Scientist: The target is Gp47, with this sequence: MDKKALLFERLRQRSESSLASGGDGFIFASMLAFDIGLNTRTIRGMLDSAVKNGTLEKKERGAGRAHKYRTIQ

The starting nanobody, numbered sequentially along its chain, is: QVQLVESGGGLVQAGGSLRLSCAASGFTFSTNNMHWYRQAPGKEREWVAAILRIGGRTHYADSVKGRFTISRDNAKNTVYLQMNSLKPEDTAVYYCNVELFRGSVVVDDYWGQGTQVTVSS

A model of the two together, with the target as the first chain:
């Protein structure tokens, strides 16, 4: 199983659940790192690459805050 | 300065319809996602609908699918929520939300002050 494919499927699932619960769909990289069993730096690297190529969205909140990611639905 | 002003709320009987408007200013309207949320007294805020910057795609919470329609008019910088077949459970303050993008990154988000919708049985 491709870890990258699993990461994006898990993100999609969590984004949908966040919206259903009144959230904004953005999910912390640390939560996804826990799900996948990889360190957060590795997860952010994969997610940031997808953001750069326009296949994911990212939310930044002020200096020093953790980054959050959402699938484009 | 970003401003979102909701209007069109009011009192309506169950089964009726309302159209909410959210007039936007202070940003490039067509390049941002617009959302509707609602919050009933004593309950957590609930996401209702979205209209996305890419392709104008729309998404809805399951509780409103088939009854509510989100749309926007870029010439008027206004997003709408057409609410049909209203139920008492739809009673809430409805909020408009914008996500401001730089590329694929939301750099800020803003909220309107809300408009009250009350559905009587």
């Amino acid at each position: 199983m491709d870890k990258k494919a699993l990461l994006f499927e898990r993100l999609r699932q969590r984004s949908e659940s966040s919206l259903a619960s009144g959230g904004d769909g953005f999910i912390f990289a640390s939560m996804l790192a826990f799900d996948i069993g990889l360190n957060t730096r590795t997860i952010r690297g994969m997610l940031d690459s997808a953001v750069k190529n326009g296949t994911l969205e990212k939310k930044e909140r002020g200096a020093g805050r953790a980054h959050k990611y959402r699938t484009i639905q | 300065q970003v401003q979102l002003v909701e209007s069109g709320g009011g009192l309506v009987q169950a089964g009726g319809s309302l159209r909410l408007s959210c007039a936007a200013s202070g940003f490039t309207f067509s390049t941002n996602n617009m959302h509707w949320y609602r919050q009933a007294p004593g309950k957590e805020r609930e996401w209702v609908a979205a209209i996305l910057r890419i392709g104008g795609r729309t998404h809805y919470a399951d509780s409103v699918k088939g009854r509510f329609t989100i749309s926007r008019d870029n010439a008027k910088n206004t997003v709408y929520l057409q609410m049909n077949s209203l139920k008492p459970e739809d009673t809430a303050v409805y909020y408009c939300n914008v996500e401001l993008f730089r590329g694929s990154v939301v750099v800020d988000d803003y909220w309107g002050q809300g408009t009250q919708v009350t559905v009587s049985s």

Colleague: All structures and binding effects here come from computation, not from experimental measurement.

Scientist: What does E99I+F101I+V105I do to the binder's CDR3?

Colleague: It is predicted to be damaging. Originally, binder E99 forms a salt bridge with target R70, F101 rests on target E57, and V105 lies against target K58 and E60. The variant cannot be placed reliably, but isoleucine offers no charge to pair with R70, which may contribute.

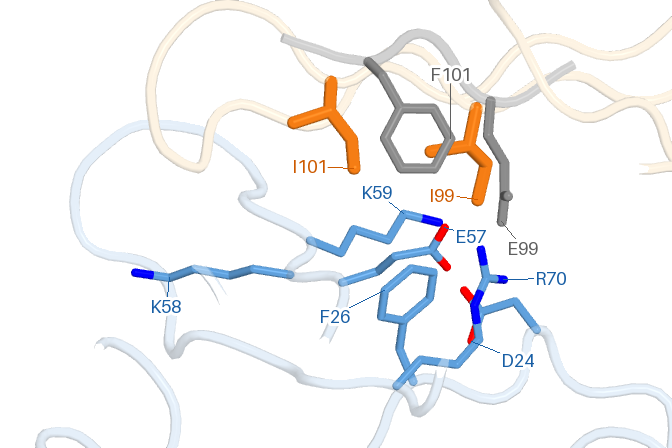
E99I and F101I overlaid on the earlier pose near target E57 and R70, with old side chains gray, new ones orange and target residues blue. Dashes in these pictures mark polar contacts in a single prediction; some don't hold up in repeat predictions, and the text doesn't count them.

Scientist: And R57K+V107Q?

Colleague: That is predicted to be damaging too, so the starting design stays. Binder R57, in CDR2, only grazes target I72 and Q73, and binder V107 grazes target E60. Such light contacts don't explain the result, and the variant's position is uncertain.

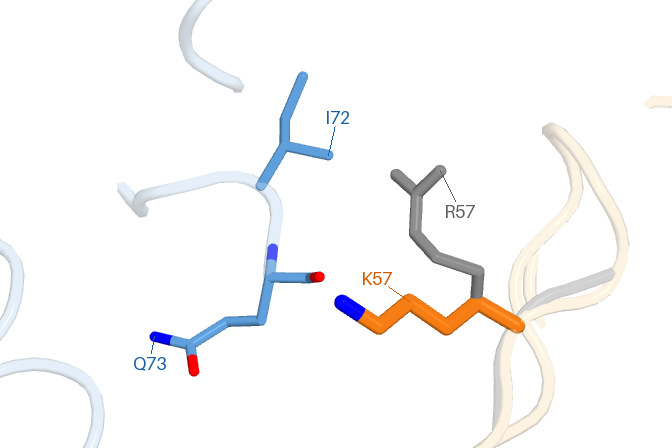
R57K overlaid on the earlier pose beside target I72 and Q73.

Scientist: How about F101V+V106S+V107S?

Colleague: The prediction is damaging, with no dependable pose. Binder V106 sits against target F26 and K59 while its backbone hydrogen-bonds to target K58 and E60. Serine probably covers F26 poorly and favors a strand less than valine, though the other changes may matter too.

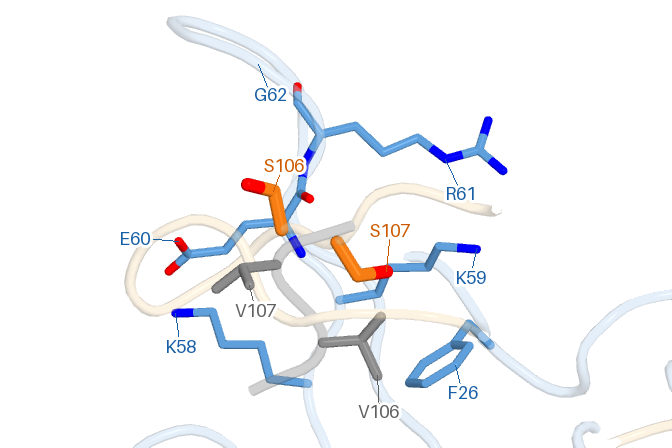
V106S and V107S overlaid on the earlier pose near target F26, K59 and E60.

Scientist: What happens with F101Y+S104G?

Colleague: This pair is predicted to be damaging. Binder S104 touches target V51 and pairs its backbone with target K58. Glycine may loosen that pairing, while tyrosine adds a hydroxyl to the ring lying on target E57. Without a trustworthy pose, both explanations remain guesses.

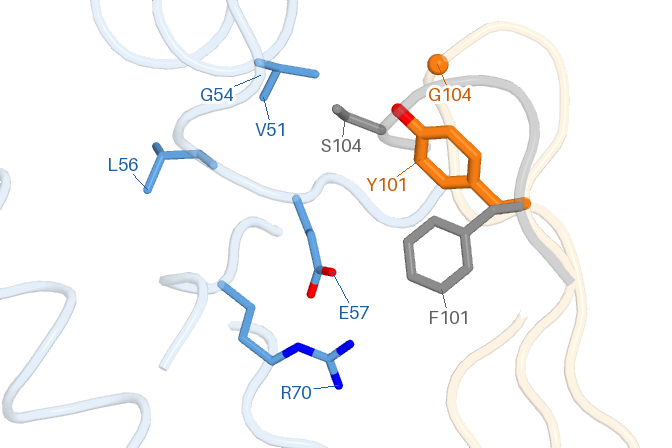
S104G and F101Y overlaid on the earlier pose near target V51 and E57.

Scientist: What about F101H+V107N?

Colleague: Again the predicted effect is damaging, and the placement is unclear. Both binder side chains become more polar. Histidine may replace phenylalanine poorly against target E57, or asparagine may unsettle the binder's backbone near target E60.

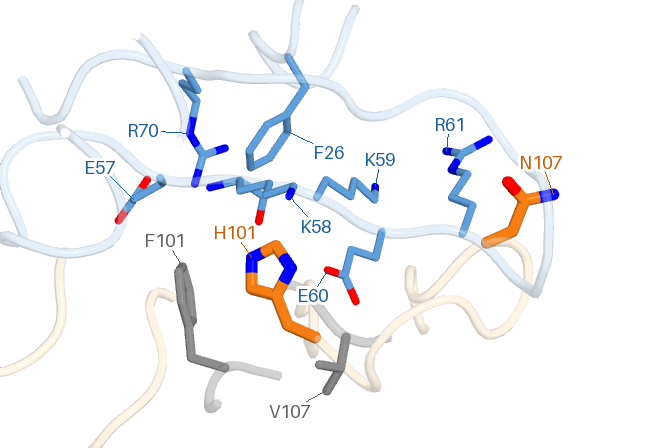
F101H and V107N overlaid on the earlier pose near target E57 and E60.

Scientist: And a round with L52Y+G55R+S104N?

Colleague: It is predicted to be advantageous and becomes the best design so far. In CDR2, Y52 lies against target R70 and Q73, where leucine only brushed Q73, and R55 reaches Q73 as well. Binder N104 keeps the pairing with target K58, and its longer amide side chain adds a hydrogen bond to the backbone of target V51.

Binder R57 also gains a salt bridge with target E16 and hydrogen bonds to Q73, while framework Y37 and W47 lose contact with target G23 and L19, respectively. The added polar contacts plausibly outweigh the losses, but no single change can take the credit.

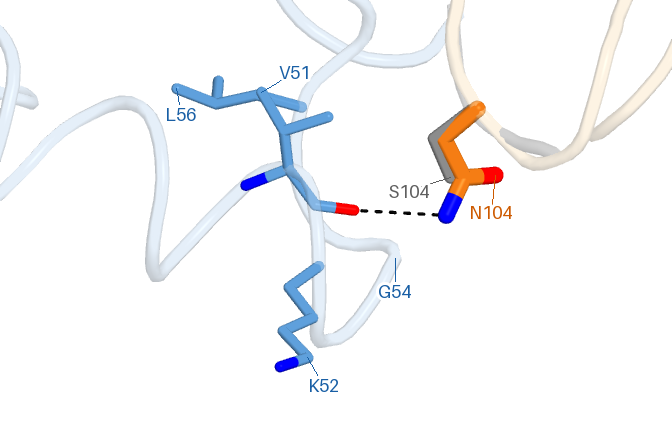
S104N beside target V51, K52 and G54.

Scientist: From there, what does Y52R+R57H+N104Y do?

Colleague: It is predicted to be damaging. Binder R52 gains a salt bridge with target E57 but brings its positive charge close to target R70. Binder H57 loses arginine's links to target E16 and Q73. Binder Y104 lies against target G54 and I72, giving up the hydrogen bond to V51. The new contacts apparently don't compensate.

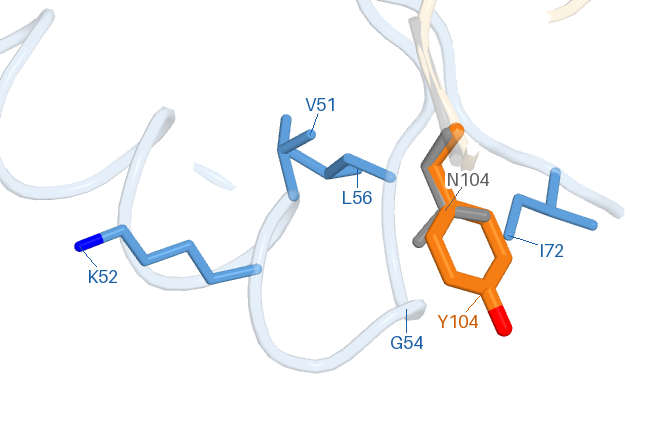
N104Y among target V51, G54 and I72.

Scientist: What about R53K+G56L+R57K?

Colleague: The predictions call it damaging and leave the pose unresolved. Binder R53 and R57 form salt bridges with target E57 and E16, respectively. Lysine keeps the charge but has less reach and fewer hydrogen-bond donors. Leucine may also strain the CDR2 turn near target Q73.

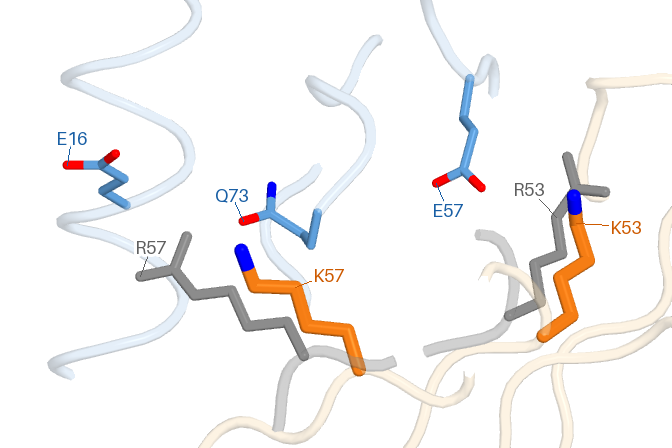
R57K and R53K with target E16, E57 and Q73.

Scientist: And R53K+R102K?

Colleague: That is predicted to be severely damaging. Binder R102 only skims target E60, so disturbing the bridge from binder R53 to target E57 is the likelier cause. There is no reliable pose to check that against.

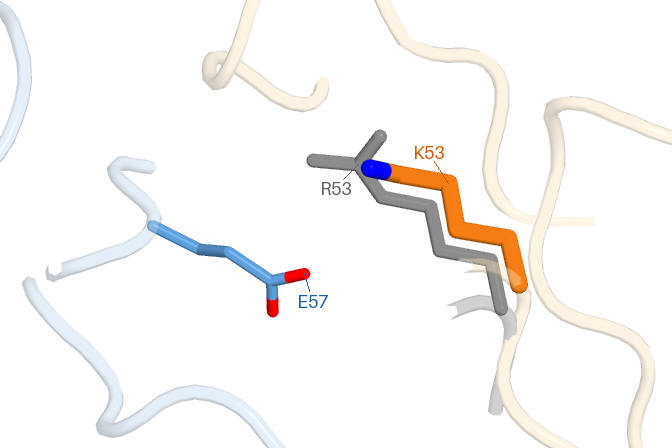
R53K beside target E57.

Scientist: How does V105I+V106I fare?

Colleague: It is predicted to be damaging. These binder valines lie along target K58 to E60, with V106 also against target F26. Isoleucine adds just one carbon to each, so the fit may be tight, though the variant cannot be positioned with confidence.

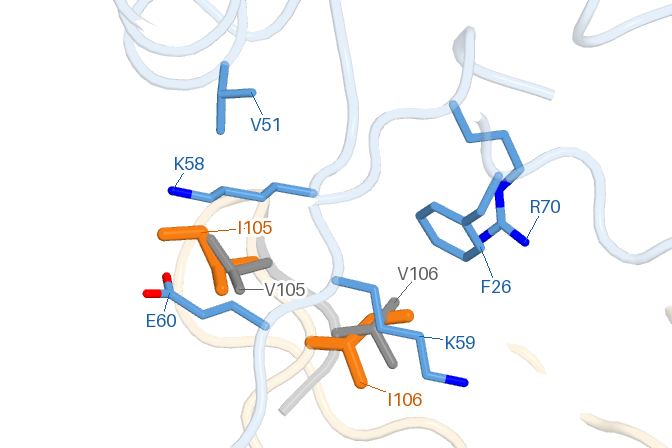
V106I and V105I near target F26, K58, K59 and E60.

Scientist: What comes of R53L+G56S?

Colleague: A strongly damaging effect is predicted, and no clear pose emerges. Leucine cannot make binder R53's salt bridge with target E57. Binder G56 hardly contacts target Q73, but serine could alter the loop's shape.

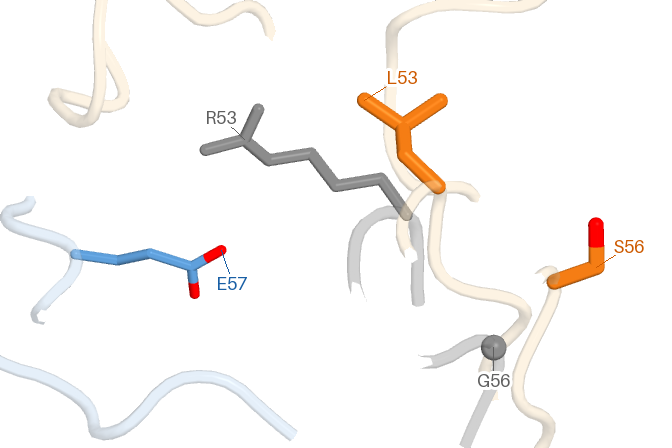
R53L and G56S near target E57.

Scientist: And T31A+D109N?

Colleague: This pair is predicted to be advantageous and is carried forward. Binder position 31, in CDR1, makes no lasting target contact with either side chain. Binder D109 bridged to target K59 at the start but no longer does in the best design so far, and N109 merely brushes K59. The contacts don't explain the gain.

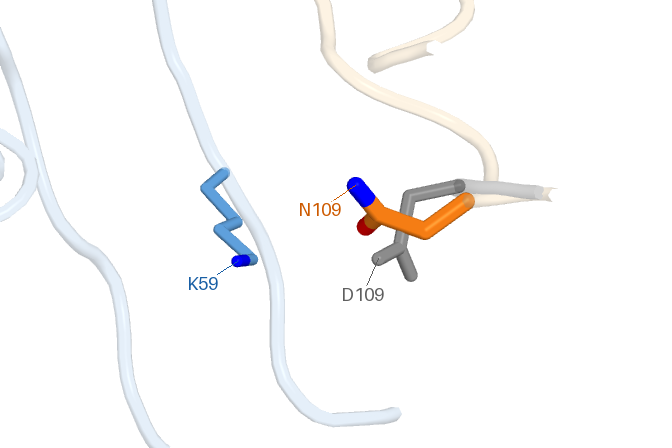
D109N beside target K59.

Scientist: What does Y52L+R53K do?

Colleague: It is predicted to be highly damaging. Binder L52 still rests on target Q73, but K53 only grazes target E57, losing the salt bridge. Neighboring I54 and R55 lose their hold on target I72 and Q73, despite new hydrogen bonds elsewhere. This suggests that charge alone is insufficient at binder position 53, although that change never occurs by itself.

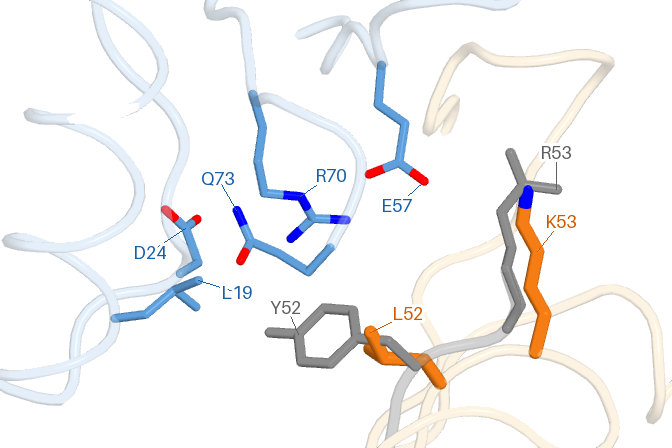
Y52L and R53K near target E57, R70 and Q73.

Scientist: How about R53Q+F101V+V106M?

Colleague: The predicted outcome is very damaging, with an uncertain pose. Glutamine removes the charge facing target E57, and valine removes the ring resting on it. Flexible methionine may also suit the site by target F26 less than compact valine does.

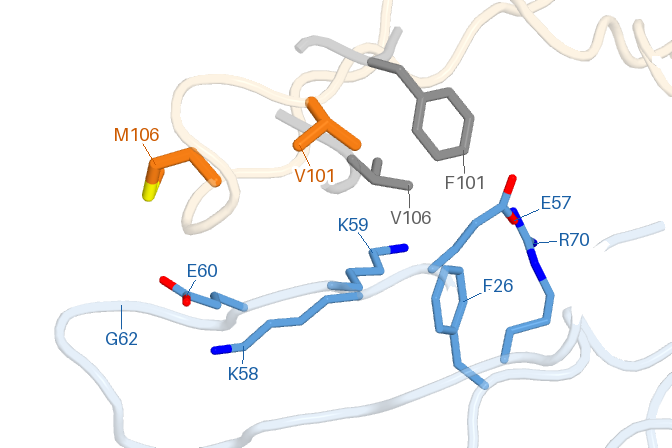
V106M and F101V overlaid on the earlier pose near target F26, E57 and K59.

Scientist: And Y52H+L100F?

Colleague: That is predicted to be advantageous, and both changes are kept. Binder H52 lies against target Q73 as tyrosine did, and position 100 has no stable target contact before or after. Binder V106 regains its backbone hydrogen bond to target E60. F100 might steady CDR3 indirectly, but either change could be responsible.

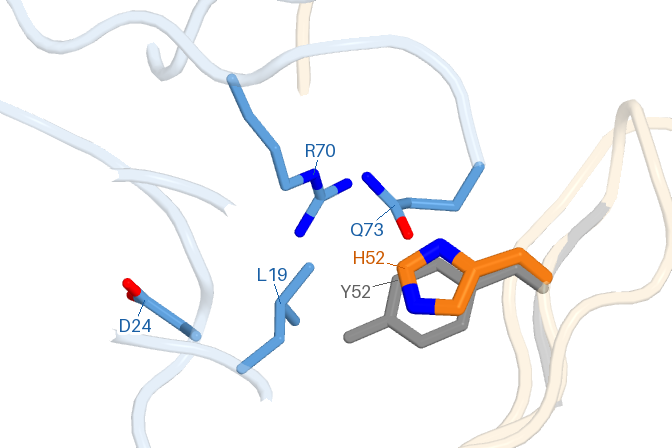
Y52H near target L19, R70 and Q73.

Scientist: What happens with H59F+F101M?

Colleague: It is predicted to be severely damaging. Binder H59 rests on target L19 and hydrogen-bonds to Q73. Phenylalanine cannot make that bond and only skims target I72 and Q73. Binder M101 still lies on target E57, and N33 and W47 gain contacts, but H52, I54 and R55 lose theirs with target I72 or Q73. Losing histidine's polar anchor may be what loosens CDR2.

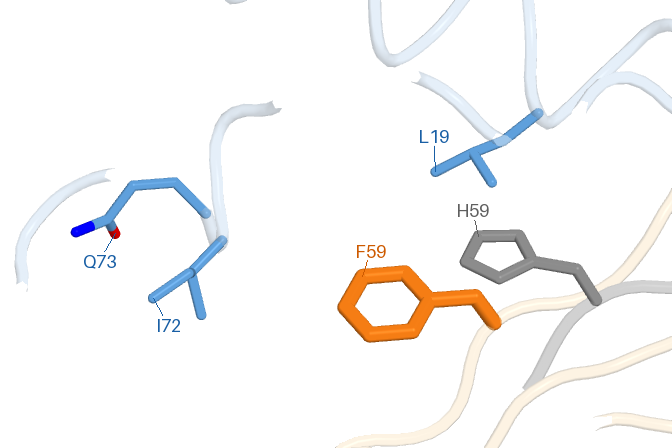
H59F near target L19, I72 and Q73.

Scientist: Which design is best overall?

Colleague: The one carrying T31A+L52H+G55R+L100F+S104N+D109N. It is predicted to be far better than the start, with moderate confidence in its interface.

Its sequence is: QVQLVESGGGLVQAGGSLRLSCAASGFTFSANNMHWYRQAPGKEREWVAAIHRIRGRTHYADSVKGRFTISRDNAKNTVYLQMNSLKPEDTAVYYCNVEFFRGNVVVDNYWGQGTQVTVSS

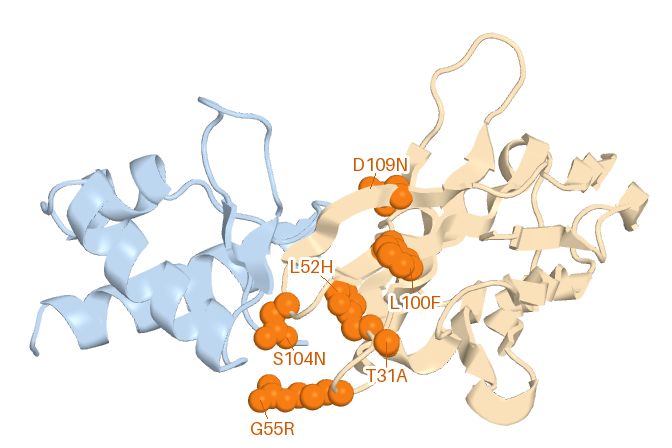
The final complex, with the target pale blue, the binder pale orange and side chains that differ from the start as orange spheres.

Scientist: So what does this target want from a binder?

Colleague: The predictions favor a CDR3 that pairs its backbone with target K58 and E60, using valines at binder 105 and 106, the latter against target F26. They also favor binder N104 bonding to target V51, F101 resting on target E57, and E99 pairing with target R70.

In CDR2, they favor arginines at 53 and 57 for target E57 and E16, with H52, I54, R55 and H59 gathered around target I72 and Q73.

They disfavor replacing those two arginines, even with lysine, as well as swapping F101, resizing the valines, removing H59's hydrogen bond or placing positive charge near target R70. Since every round combines changes, each single-position preference remains an inference.